The surface that this nanobody covered was mostly helical, with charged side chains surrounding a hydrophobic patch. It belonged to an AraC-family transcriptional regulator from Bacteroidales, possibly just one domain of that protein. Nothing was measured in a lab: the structures and the effects of all changes were computed.

Target: MASFRKGTHINPKEITITSLDEKLIQKALECIEKNMDNTEYNVEALSADMGLERSSLYRKMQAIAGQTPTEFMRSIRLKRAARLLESGQYSVQEISWMVGFNTPRYFSSYFKEMFGMTPSAYAARNRKQA

Starting nanobody: QVQLQESGGGLVQPGGSLRLSCAASGSIKSIWLVGWYRQVPGKERELVATIGNGGKTLFADSARGRFTISRGNAKNTVYLQMNNLKPEDTAVYYCWSDKAVGVFEETWGQGTQVTVSS

This is the structural model for those sequences.
């Protein structure tokens, strides 16, 4: 795998959004949500569900979202996790499984990277009683 | 840009019902999640419910079983039906949305007051 380059960033204003681009994102979301808790659901599976070759999905996702398909799927899982944490119904460990992570440690690391705090800390900011 | 406008708040007796509406406008096609948060003065906003593009719902424990969330025609309106209201449900209710693309692409409405009191 080619190493991920630090600091490489697609400027959002360079992204063109069309009605077809919106449909592509909506379809990807449907597929990801349907398979949210499936730890084996990867870019190959997503591209197949969308009827696209992997290279085409990669190019389109980079152009539309500034993210690789892997990054996009991970962000959606982590955003779902944030809502689950806020609901107060589930442990951090349960949530990691519900959003498709094999291990809570990987989940916690990616969550912290995206939200700037651990899942436990995120949940704790909502623990105070009315 | 997404704009959110709430309506339907008001005064209701314990055990009563209210239906909140949230109308979304602007670049709404990229919205992934829409929902409701509420805030009691001096406290942090707390989740009430969300609904996704595919209709999947999530409720906070305090709302489960009493509230429902749904989309209107054309999917630019979201409703929160609140039944069996309790004084503890008194708060400002905010419509909220999040886009699939980008981190922290949240939009908030201005809020609507719900007061549950005899």
């Amino acid at each position: 795998m080619a190493s991920f380059r630090k600091g490489t960033h697609i400027n959002p204003k360079e992204i063109t959004i069309t009605s077809l681009d919106e449909k592509l994102i909506q379809k990807a979301l449907e597929c990801i949500e349907k398979n949210m808790d499936n730890t084996e659901y990867n870019v190959e599976a997503l591209s197949a569900d969308m009827g696209l070759e992997r290279s085409s999905l990669y190019r389109k996702m980079q152009a539309i979202a500034g993210q690789t398909p892997t990054e996009f799927m991970r962000s959606i899982r982590l955003k779902r996790a944030a809502r689950l944490l806020e609901s107060g119904q589930y442990s951090v460990q349960e949530i990691s499984w519900m959003v498709g992570f094999n291990t809570p440690r990987y989940f916690s690391s990616y969550f912290k990277e995206m939200f700037g705090m651990t899942p436990s800390a995120y949940a704790a900011r909502n623990r105070k009683q009315a | 840009q997404v704009q959110l406008q709430e309506s339907g708040g008001g005064l209701v007796q314990p055990g009563g019902s209210l239906r909140l509406s949230c109308a979304a406008s602007g670049s709404i096609k990229s919205i992934w999640l829409v929902g409701w948060y509420r805030q009691v003065p001096g406290k942090e906003r707390e989740l009430v419910a969300t609904i996704g593009n595919g209709g999947k719902t999530l409720f906070a424990d305090s709302a489960r079983g009493r509230f429902t969330i749904s989309r209107g025609n054309a999917k630019n309106t979201v409703y929160l039906q609140m039944n069996n209201l309790k004084p503890e449900d008194t708060a400002v209710y905010y419509c909220w949305s999040d886009k699939a693309v980008g981190v922290f692409e949240e939009t908030w409405g201005q809020g609507t007051q719900v007061t549950v009191s005899s």

Numbering ran sequentially along each chain, without an antibody scheme. At the start, the binder's CDR1 lay against target L29, I76 and their charged neighbours, CDR2 and the framework covered target R83 to Q89, and CDR3 reached target A65, F72 and K79. Each round changed the template, meaning the best binder so far.

In round 1, W32→F in CDR1 and G54→L in CDR2 were predicted to decrease affinity sharply. The tryptophan had rested against target L29, I76, K79 and R80 and hydrogen-bonded to E33, which the glycine only grazed. Phenylalanine cannot make that bond, but with no reliable pose for the variant, the cause stayed uncertain.

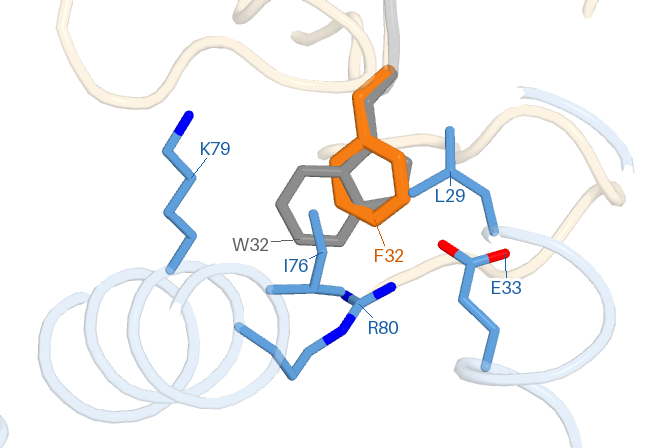
W32→F overlaid on the template's pose near target L29, E33 and I76, with the old side chain gray, the new one orange and target residues blue. Here and below, any dashes link polar atoms that lie close in one sampled model; only those that persist from model to model count as bonds in the text.

Round 2's CDR3 changes, W96→Y and V101→E, were predicted to hurt binding badly. The tryptophan had lain against target R83 and the valine against A65. No trustworthy pose emerged, but a smaller ring or a charge in nonpolar surroundings could each have been costly.

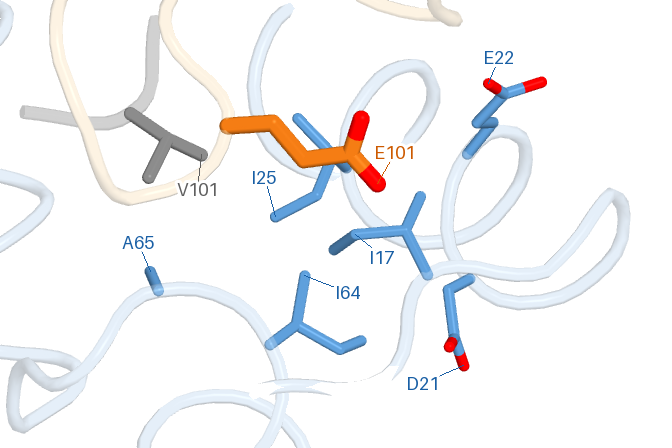
V101→E overlaid on the template's pose near target E22, I25 and A65.

With K29→F in CDR1 and G54→L applied in round 3, predicted binding was enhanced. Phenylalanine kept the lysine's contact with target E22 and its backbone hydrogen bond to Q26. Leucine added packing against target E30 and K34, whose carbon stems can support a nonpolar neighbour. That plausibly outweighed the loss of binder W32's bond to target E33, and this variant became the template.

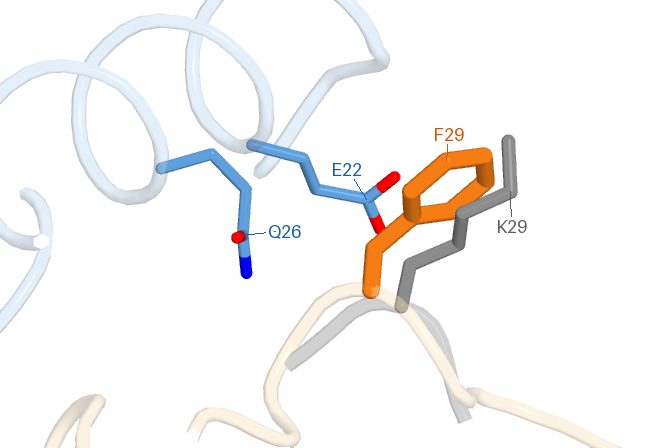
K29→F beside target E22 and Q26.

In round 4, the binder with L58→V in CDR2 and G102→I in CDR3 was predicted to underperform the template. Leucine had spanned target R83, L84 and S87, whereas the shorter valine reached only L84. Isoleucine added little, skimming target N11 and K79 where glycine had skimmed A65. Binder A100 also lost target F72, suggesting a disturbed loop.

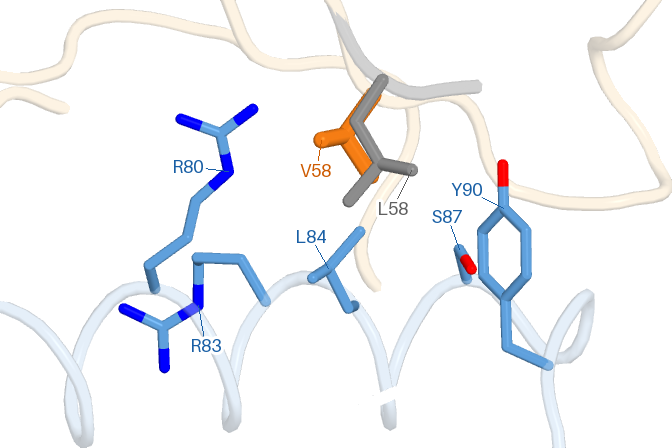
L58→V near target R83, L84 and S87.

Round 5's L58→T and, in CDR3, F104→L decreased the computed affinity. The small, polar threonine retained only target L84. Leucine at 104 met target M114 and F115, where phenylalanine had merely brushed K79, but this apparently did not compensate.

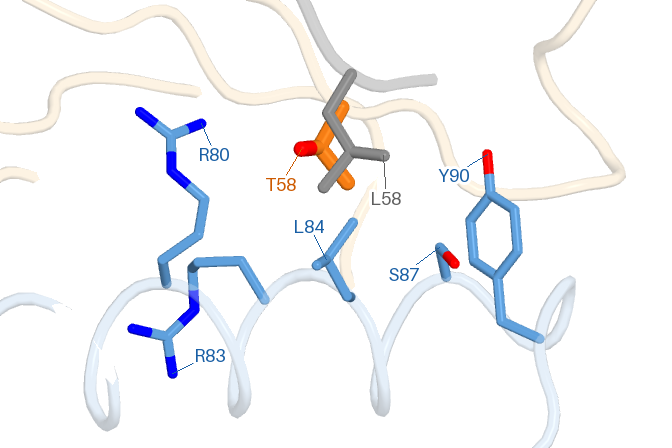
L58→T near target R83, L84 and S87.

In round 6, N53→V and L58→V in CDR2, with E105→Y in CDR3, were predicted to help binding. Valine at 53 gave up asparagine's hydrogen bond to target Q26, kept the backbone bond to E33, and packed against L29, E30 and E33. Binder K56 also gained a backbone bond to target E33. V58 held target R83 and L84 but lost S87, and Y105 only grazed K79, where glutamate had made no steady contact. Closer CDR2 packing seemed the likeliest explanation, and all three changes entered the template.

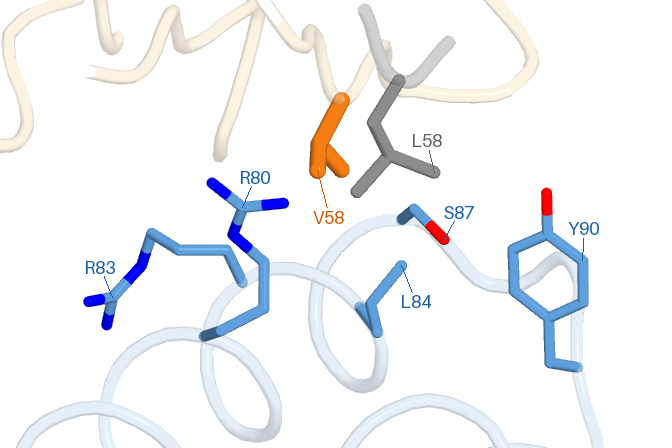
L58→V with target R80, R83, L84 and S87.

With D98→N, A100→N and G102→A applied to CDR3 in round 7, modelled binding was greatly reduced. In the template, the aspartate formed a salt bridge with target K79, the alanine touched L29 and F72, and the glycine's backbone bonded to that of A65. The variant had no reliable pose, but neutralizing the charge, putting an amide on a hydrophobic patch or restricting the backbone could each have contributed.

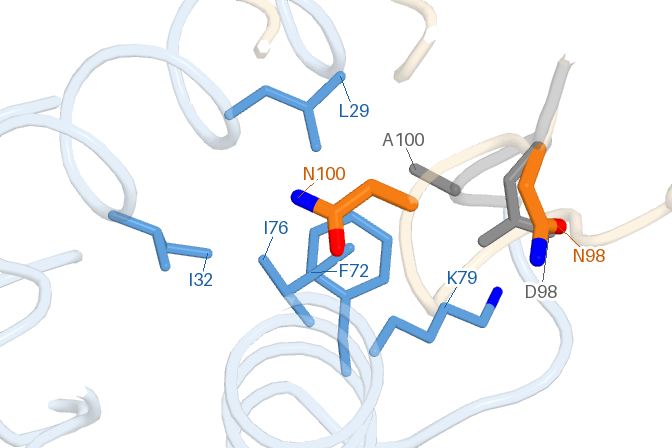
A100→N and D98→N overlaid on the template's pose near target L29, F72 and K79.

In round 8, the binder with D98→Y and G102→S was predicted to fall far short of the template. It adopted a different pose, with tyrosine against target R80 and L84 and serine making no lasting contact. The salt bridge to target K79 and the backbone bond to A65 were both gone, suggesting that they had helped position CDR3.

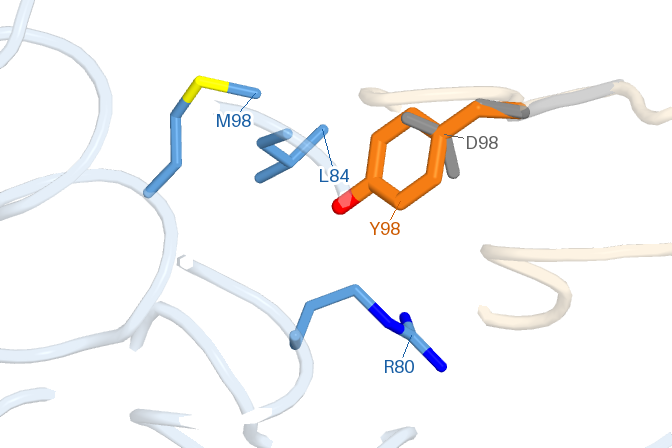
D98→Y near target R80, L84 and M98, with the template overlaid on the new pose.

Round 9's F29→I and F104→Y left the predicted affinity essentially unaltered. Isoleucine touched target D21 and E22 instead of I17 and E22. Tyrosine lost phenylalanine's contacts with target K79 and F115, so these seemed dispensable. The template stayed.

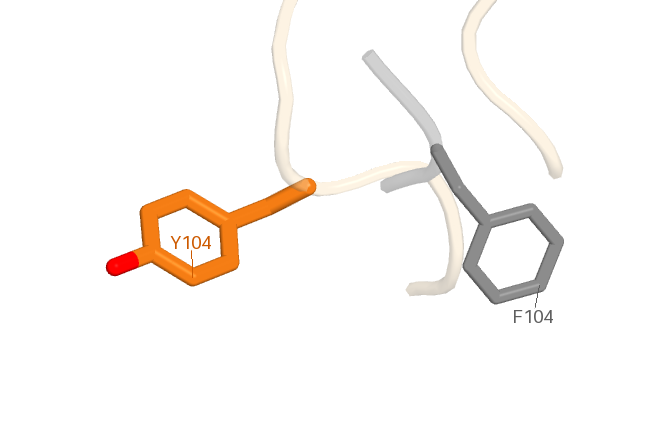
F104→Y with the template overlaid on the new pose and no target residue close enough to draw.

In round 10, F29→P and, in CDR2, G52→S were roughly neutral for predicted binding, and neither was kept. Proline still touched target E22. Serine hydrogen-bonded to target E33, which glycine had only grazed, but binder V53 lost its backbone bond there and its packing on L29 and E30. Gains and losses may have cancelled.

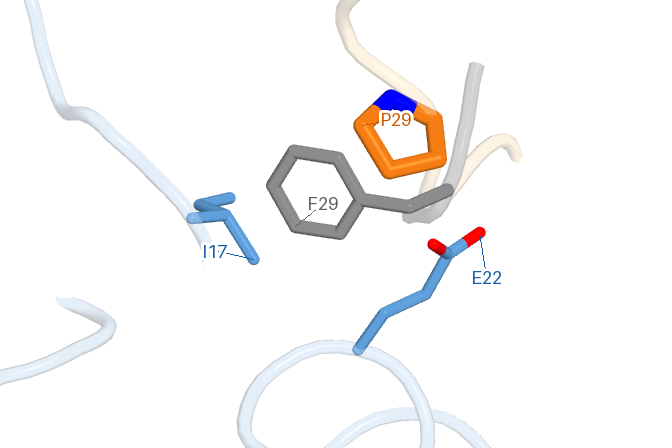
F29→P beside target I17 and E22.

With V53→N, V58→L and G102→L applied in round 11, binding was expected to be reduced. Leucine at 58 regained target S87, but asparagine only skimmed the surface that valine had covered, and binder L54 and K56 lost their backbone bonds to target E33. Leucine at 102 traded the bond to target A65 for contact with P12. Either loop could have accounted for the decline.

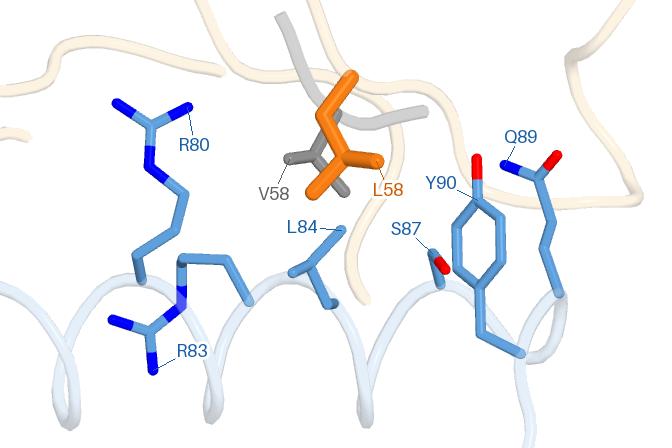
V58→L near target R83, L84 and S87.

In round 12, the binder with G52→N and A100→W was predicted to underperform the template. Asparagine bonded to target E33, and tryptophan left L29 to spread over I17, I25, I64, A65 and F72. However, the pose shifted, pulling binder W32 off target R80 and binder V53 off target L29 and its bond to E33. Added bulk seemed to gain contacts at the expense of existing ones.

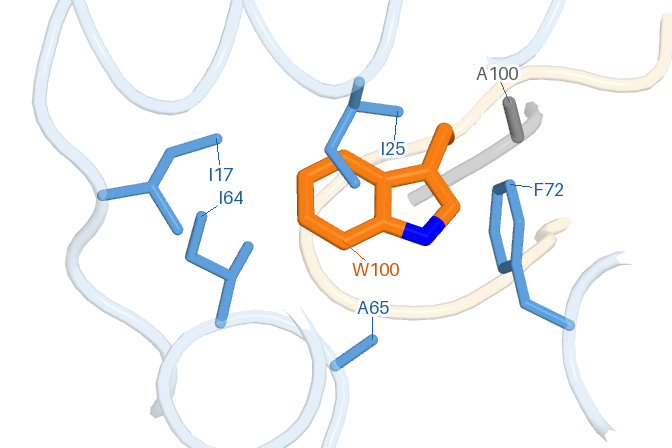
A100→W among target I17, I25, I64, A65 and F72, with the template overlaid on the new pose.

Round 13's G52→Y and D98→W decreased the modelled affinity severely. Tyrosine pressed against target E33 and R80, while tryptophan touched K79 but could not form a salt bridge. The pose moved, separating binder L33 from target R83 and again loosening binder V53. Crowding and the lost charge were both plausible causes.

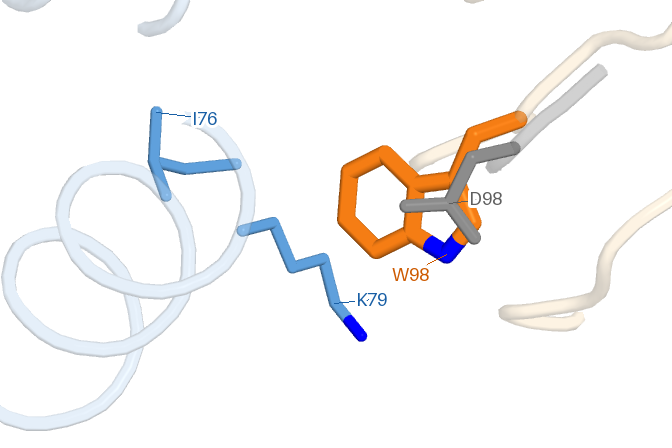
D98→W beside target I76 and K79.

In round 14, F29→Y and L54→E were computed to be about neutral for binding, so the template stood. Tyrosine kept target E22 but lost I17. Glutamate preserved leucine's packing on target E30, E33 and K34 and its backbone bond to E33, despite sitting near the like-charged E30. This site apparently tolerated a charged tip.

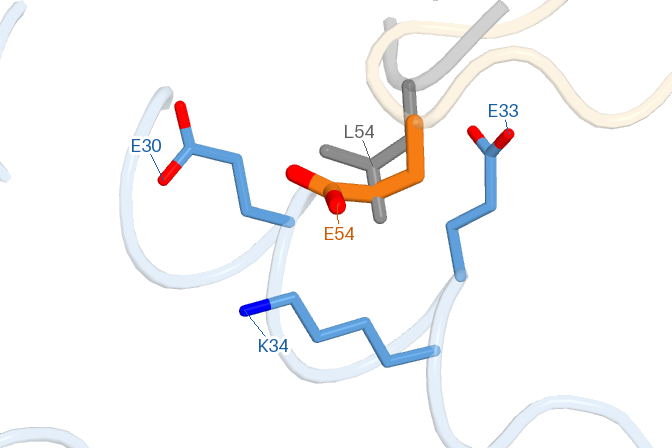
L54→E among target E30, E33 and K34.

With W32→F and, in CDR2, K56→I applied in round 15, predicted binding was enhanced, and both were kept. Phenylalanine retained tryptophan's packing and added target E33. Isoleucine lost lysine's backbone bond to target E33 but packed against E33 and R80, perhaps helped by removing a positive charge near that arginine. Binder D98 gained a salt bridge to target R83. F32 and L54 had fared badly together in round 1, so their value evidently depended on the surrounding sequence.

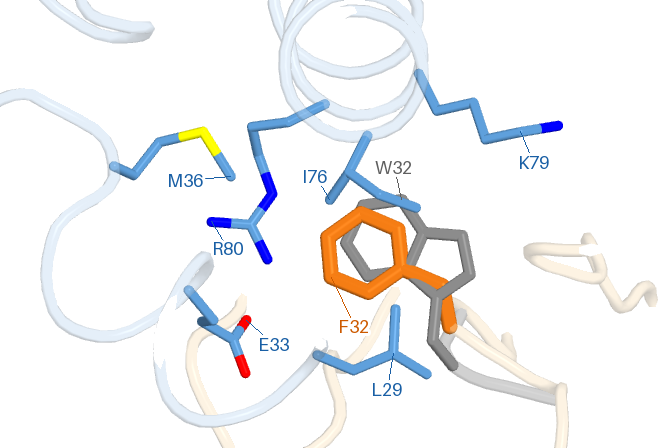
W32→F among target L29, E33, I76, K79 and R80.

This variant was the best overall, predicted to bind far better than the start. It carried K29→F, W32→F, N53→V, G54→L, K56→I, L58→V and E105→Y.

Final nanobody: QVQLQESGGGLVQPGGSLRLSCAASGSIFSIFLVGWYRQVPGKERELVATIGVLGITVFADSARGRFTISRGNAKNTVYLQMNNLKPEDTAVYYCWSDKAVGVFYETWGQGTQVTVSS

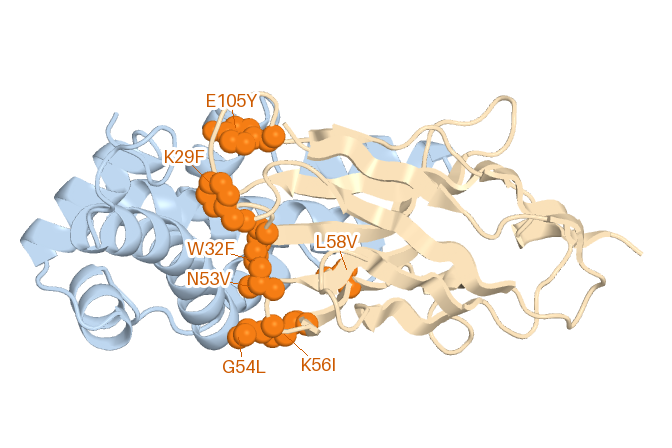
The final complex, with the target pale blue, the binder pale orange and the changed side chains as orange spheres.

Since changes always came in groups, individual preferences remained inferences. The predictions favored an aromatic ring at binder 32 over target L29 and I76, and aliphatic side chains at binder 53, 54, 56 and 58 along target E30, E33, K34, R80, R83 and L84, although 54 also accepted glutamate. They favored keeping binder D98 paired with target K79 and R83, and small nonpolar residues at binder 100 and 101 against target F72 and A65. Binder Y37 and R64, never varied, supplied hydrogen bonds to target R83, E86 and Q89, while binder 29 tolerated varied side chains. The changes to avoid, on these predictions, were removing the charge at 98, replacing G102, adding bulk at 52 or 100, and placing polar groups at 100 or 101.